# Nanobody interface review: the Actinomadura DUF3291 domain-containing protein

Target sequence: MTRFVRFWKDGGGAAGDGPVHVSMNDYLVHRFRDVPRVARAGLRFRRAWPETEGALGLWLATAGDGRRQISVSVWREPADLKLFVHSPSHRQVVRDFRDAGALITTAWTAERLDRRLIWGQAVERLTGALPEARHH

Starting nanobody, numbered sequentially along the chain: QLQLVESGGGLVQPGGSLRLSCEASGFDSSILLTAWYRQAPGKQRELVAFIIPRGSANYADSVKGRFTISRDNAKNTVYLQMNSLRPEDTAIYYCAKLPPDDSLPDDLYWGKGTPVTVSS

A model of the two together, with the target as the first chain:
Amino acid sequence: MTRFVRFWKDGGGAAGDGPVHVSMNDYLVHRFRDVPRVARAGLRFRRAWPETEGALGLWLATAGDGRRQISVSVWREPADLKLFVHSPSHRQVVRDFRDAGALITTAWTAERLDRRLIWGQAVERLTGALPEARHH
Amino acid sequence: QLQLVESGGGLVQPGGSLRLSCEASGFDSSILLTAWYRQAPGKQRELVAFIIPRGSANYADSVKGRFTISRDNAKNTVYLQMNSLRPEDTAIYYCAKLPPDDSLPDDLYWGKGTPVTVSS
């Protein structure tokens, strides 16, 4: 059974009672020595999350020997995620870390902003994923 | 301003033990990743261990089973317990933490280091 250490951060936006867009990055860091730099990138986004346009919440998580780094970002709508992915800061992280590990990205709609519900949905997807299917 | 003070280094015989301490001041760093690095003469600085807030500890293969990282949040201090020390563990040991802001020139904030010598 996979155990996760996880941390939630609220975004600045107010969500209604309706559906939210969720994006998960499941990143396996190749080398132990790269883990602090990758974790730092995640924590820098976490620190900025209250000011990130359209962001409602963020789970950061890790498992195993710390090389598995997971982010679950929660968005008001898919367009907000698209703007974030194309932001200069996000593009810089992609350039800095494209060769440091292997990435699986998954997205879905959750019926409401509920961090426990969303984490449960993430765990279902993490425990069903095949490791060899990872992408950069 | 965050300041890191390492202590606990010294001379020890092979098979001996030392406990290094990294005391942080300037603000509560209990939510920050803390790492121990070491640098032997003529070598690159290498990651030894790190701890993530709420207790996730991770180790380089060369020290697993011998070294234990832990923290005391009340004292704003992170420890590295080093057991079964070998001459290969001889190095200056550095504590590193994520900085409180993104303007620092490095990805991590470093202490001054504490030397550890393992020899007969």

All structures and binding outcomes here were predicted, not measured.

## Polar side chains in CDR2 and CDR3

The S56R mutation in the binder's CDR2 was predicted to impair binding. The serine had only grazed target V5, and with arginine the complex could not be modelled reliably. So little contact was at stake that the added bulk or charge was the likelier problem.

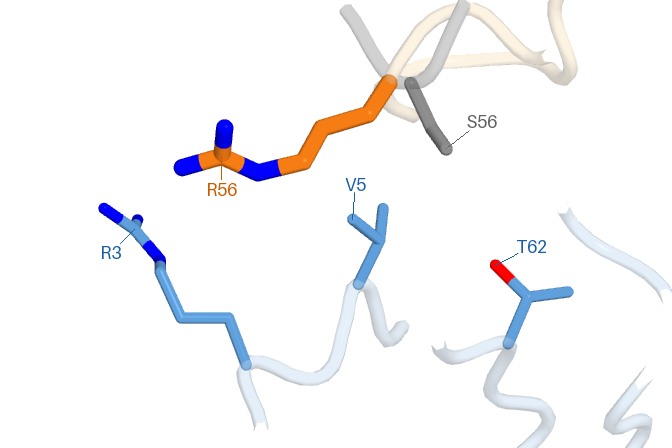
S56R near target R3, V5 and T62, with the old side chain gray, the new one orange and target residues blue. The close-ups each come from a single predicted structure, whose polar contacts are dashed; the text goes by what most predictions agree on, which may be fewer bonds.

D102Q, in CDR3, impaired predicted binding severely. The aspartate had rested against target R44 and formed salt bridges with R44 and R47, whereas the mutant had no dependable placement. Glutamine can form hydrogen bonds but carries no charge, which suggested that these helical arginines needed an acidic partner.

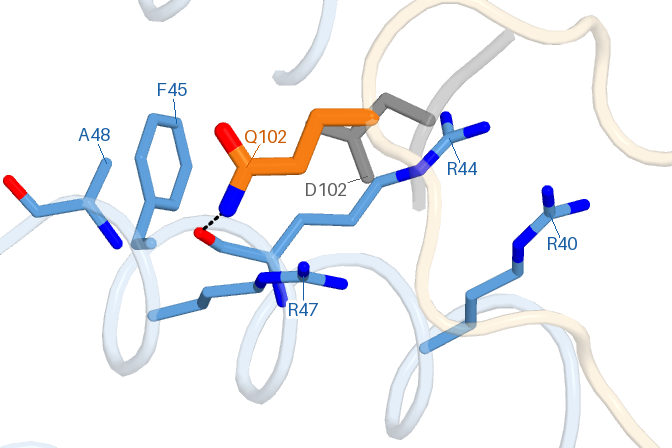
D102Q with target R40, R44 and R47.

Y59A, in CDR2, left predicted binding essentially unchanged and was not kept. Tyrosine and alanine both merely brushed target F32, so the ring appeared dispensable. Nearby contacts were traded without net benefit: binder S56 gained a hydrogen bond to target T62, for example, while binder R54 lost one to the backbone of target R6.

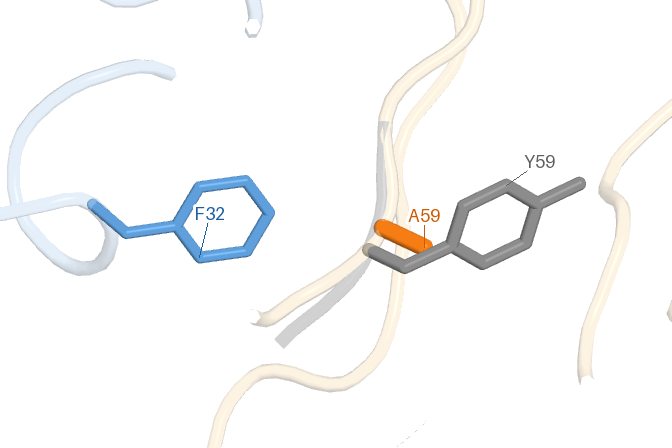
Y59A beside target F32.

## CDR1, CDR2 and the target's strands

L32F, in CDR1, was predicted to improve binding, and this mutant became the parent sequence. The leucine had made no consistent contact, but phenylalanine reached target F7 and T62 on the strands and A39 on the helical face. Binder L98 also picked up A39, while binder R54 left F7. The larger ring probably filled a mostly nonpolar space between helix and strands.

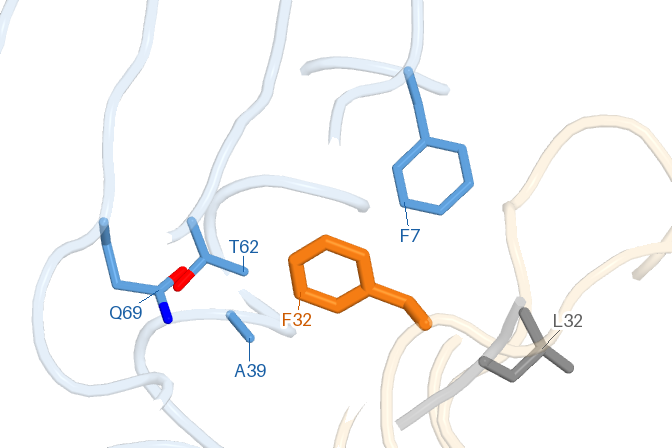
L32F among target F7, A39, T62 and Q69.

The S30D/F32Y/I52T/S56I mutant was predicted to impair binding greatly, and its position on the target was uncertain. In the parent sequence, binder S30 had no lasting contact, binder F32 lay against target F7, A39 and T62, and binder I52 met target T62 and G64. The backbone of binder S56 was hydrogen-bonded to that of G64. New hydroxyls at packed positions or a branched side chain at 56 could have disturbed this arrangement, but their effects could not be separated.

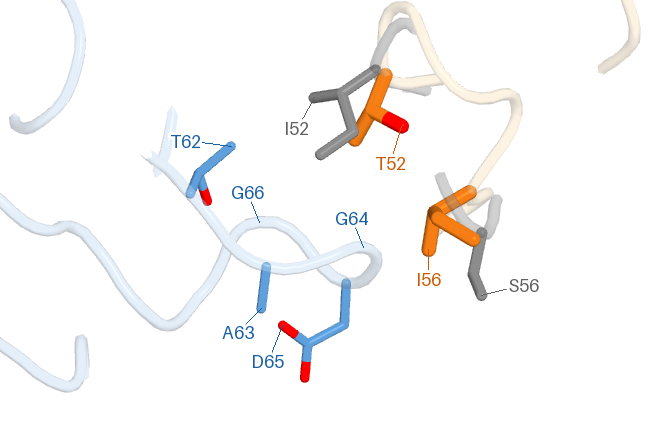
S56I and I52T beside the target stretch from T62 to G66.

A large loss in predicted binding also followed D28T/S30D/I52T/S56L, again without a reliable complex. Binder D28 and S30 had not engaged the target steadily, while I52 and S56 had both met target G64. Because binder F32 stayed intact, tyrosine there was not required for a loss of this size. Both mutants shared S30D, I52T and a larger residue at 56, the last echoing S56R, though no single cause was established.

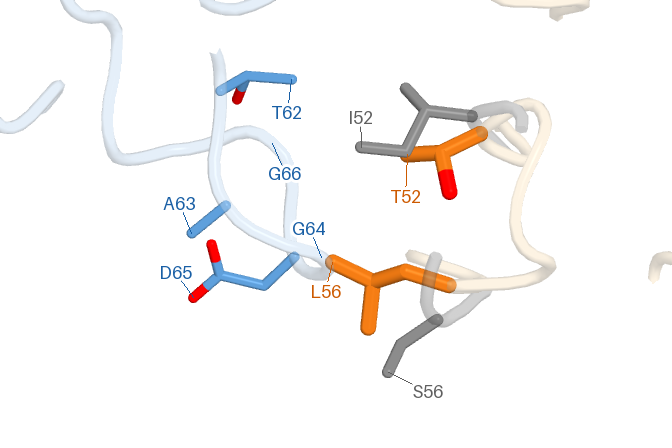
S56L and I52T with target T62, G64 and D65.

## CDR3 and the target's helical face

P99T, in CDR3, was predicted to improve binding substantially and joined L32F in the parent sequence. Threonine, like proline, only skimmed target L43, so its own contacts did not explain the gain. New contacts appeared elsewhere: binder P53 met target V5, binder R54 hydrogen-bonded to the backbone of target F4, and binder L98 reached target P36. Removing proline's backbone constraint may have let the nanobody settle more favorably.

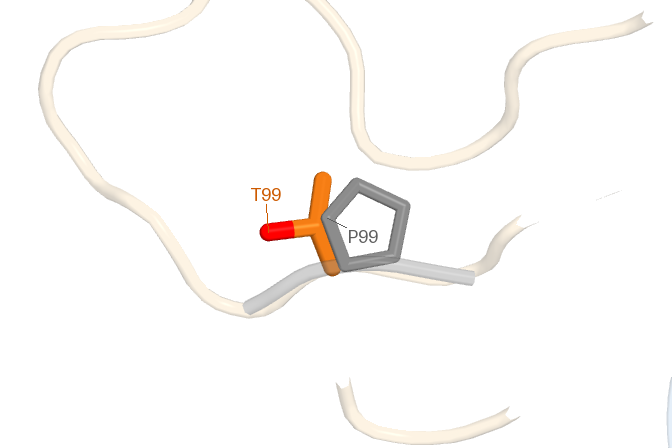
P99T in the binder's CDR3.

Together, I31F/L98M/P100E/D107M impaired predicted binding. Each new side chain found partners on the target: F31 lay against F7, M98 kept the leucine's contacts, E100 formed a salt bridge with R46, and M107 spread from L43 to R44 and R47. However, position 100 gave up the proline's packing against target F7 and its backbone hydrogen bond to R46. Binder F32 also lost target A39 and T62, and binder P53 lost V5. These losses may have outweighed the gains, though no individual mutation could be blamed.

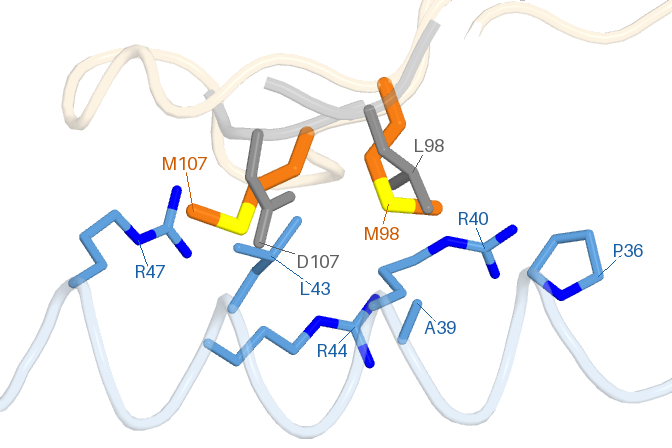
L98M and D107M along target P36, A39, R40, L43, R44 and R47.

With S30R/L33D/F50I/I52A, predicted binding fell sharply and no trustworthy complex emerged. Binder L33 had covered target P36, and binder F50 had sat against target F32, V35 and D65, while S30 and I52 made only glancing contacts. Placing a charge beside this largely hydrophobic patch while shrinking two nonpolar side chains plausibly undermined its packing.

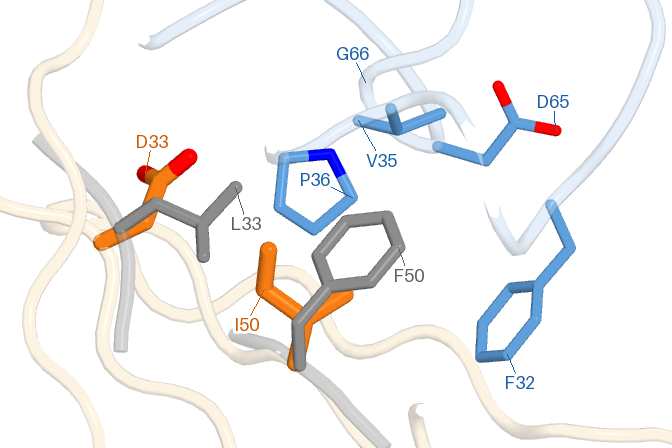
F50I and L33D near target F32, V35, P36 and D65.

D101E made no appreciable difference to predicted binding, and the parent sequence kept aspartate. Either acid at this CDR3 position lay at the fringe of target R47, so extending the side chain by one carbon apparently mattered little.

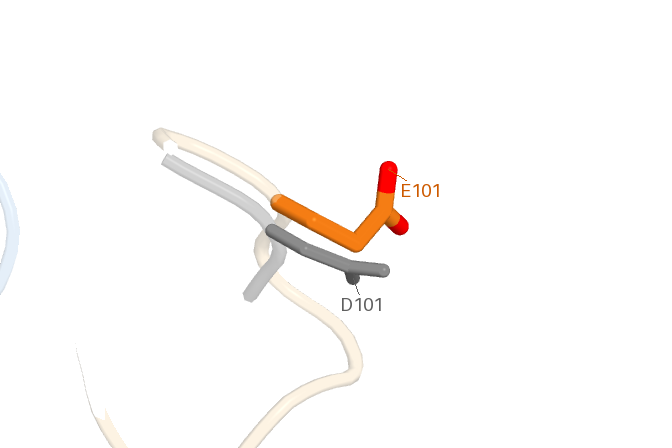
D101E in the binder's CDR3.

L108N, further along CDR3, was predicted to impair binding. Leucine had leaned on target R40, whereas asparagine held no stable contact. Binder L98 also lost target L43, and hydrogen bonds to target F4 and R47 disappeared, despite gains that included a salt bridge from binder D107 to target R44. Asparagine may have been too polar to pack against the arginine's carbon chain and too short to reach its charged tip.

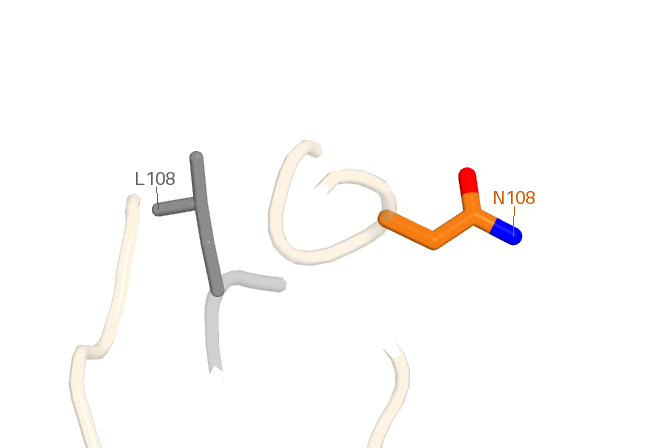
L108N in the binder's CDR3.

## The nonpolar surface around target F32, P36 and V5

S30G/N58I/Y59F/P100E was predicted to impair binding heavily. Binder positions 30 and 59 had been marginal to the interface, and I58 retained target F32 and D65 while adding G66. E100, however, lost the proline's hold on target F7 and R46. The nanobody shifted, with binder F32 leaving target A39 and T62 and binder P53 leaving V5. The same contacts had vanished in the earlier mutant containing P100E, making that mutation a suspect, although it was never tested alone.

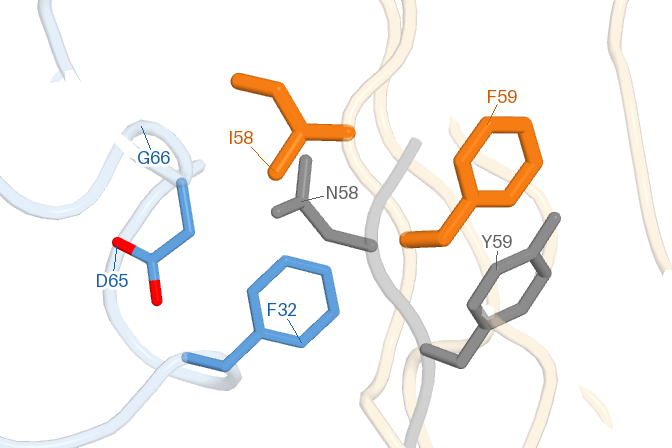
N58I and Y59F with target F32, D65 and G66.

On its own, L33K in CDR1 caused a steep drop in predicted binding. The leucine had rested on target P36, and the lysine mutant could not be placed with confidence. A proline ring offers no partner for a charge, so this position probably needed a nonpolar side chain, consistent with the earlier mutant containing L33D.

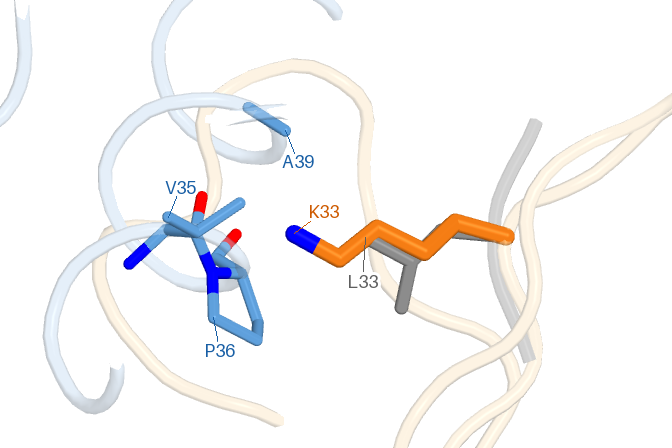
L33K beside target V35, P36 and A39.

P53I/R54D/P105E/L108Q was predicted to improve binding, and all four mutations entered the parent sequence. In CDR2, I53 kept the contact with target V5, and D54 lay against V5 in place of the arginine's hydrogen bond to the F4 backbone. In CDR3, E105 remained peripheral to target R47, while Q108 both packed against target R40 and hydrogen-bonded to it, perhaps through reach that asparagine had lacked. Binder F32 gained target V5 but lost A39 and L43, and binder L98 also lost L43. Added negative charge may have suited this arginine-rich target, but the credit belonged to the set as a whole.

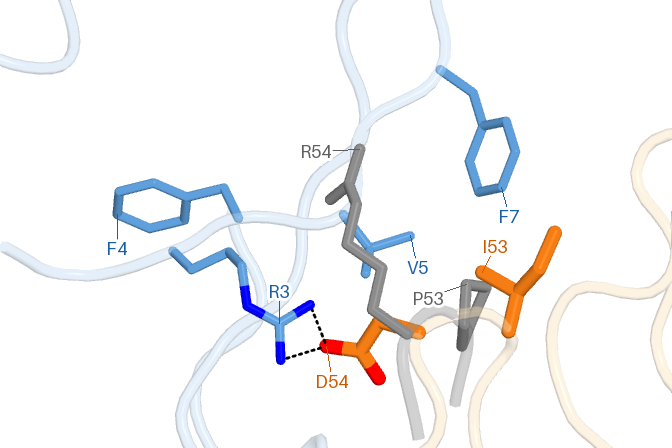
R54D and P53I alongside target R3, F4, V5 and F7.

The binder reversion F32L left predicted binding about the same, so phenylalanine stayed. Leucine retained target F7 but not the ring's contacts with V5 and T62. In the starting nanobody, leucine here had lacked any steady contact, so the intervening mutations may have positioned it better and made the ring less important.

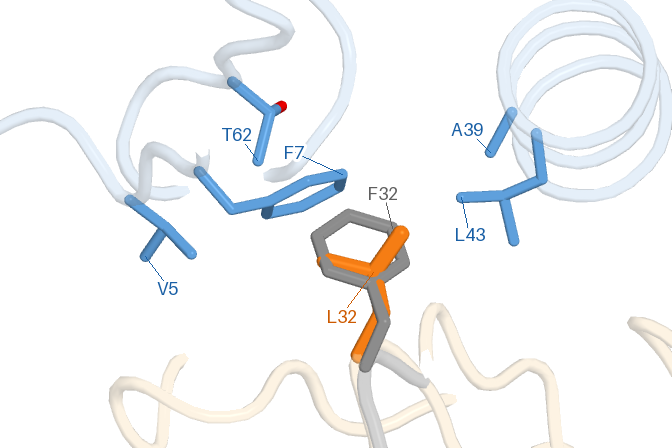
Binder F32L among target V5, F7, A39, L43 and T62.

## The interface as a whole

The best design carried L32F/P53I/R54D/P99T/P105E/L108Q. It was predicted to bind far better than the starting nanobody, with a confidently modelled interface.

Its sequence: QLQLVESGGGLVQPGGSLRLSCEASGFDSSIFLTAWYRQAPGKQRELVAFIIIDGSANYADSVKGRFTISRDNAKNTVYLQMNSLRPEDTAIYYCAKLTPDDSLEDDQYWGKGTPVTVSS

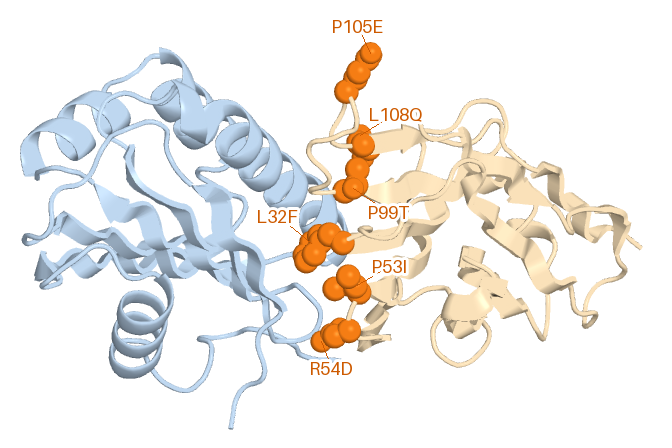
The final complex, with the target pale blue, the binder pale orange and side chains that differ from the start as orange spheres.

The predictions favored nonpolar cover for target F32, V35, P36 and A39, supplied by binder L33, F50 and L98 and framework residues L47 and A60. On the strands, target V5 and F7 were met by hydrophobic residues at binder positions 32, 53 and 100. Either phenylalanine or leucine served at 32 in the final background. Threonine was strongly preferred to proline at 99 despite making little contact.

For the target's basic residues, the predictions favored acidic and hydrogen-bonding partners in CDR3. In the best design, binder D102 paired with target K9 and R46, D107 with R47, and Q108 with R40, while the loop's backbone bonded to R46 and R47. The changes to avoid were a charge at 33, loss of the acid at 102, asparagine at 108 and large side chains at 56, along with glutamate at 100, for which the evidence came only from combined mutations.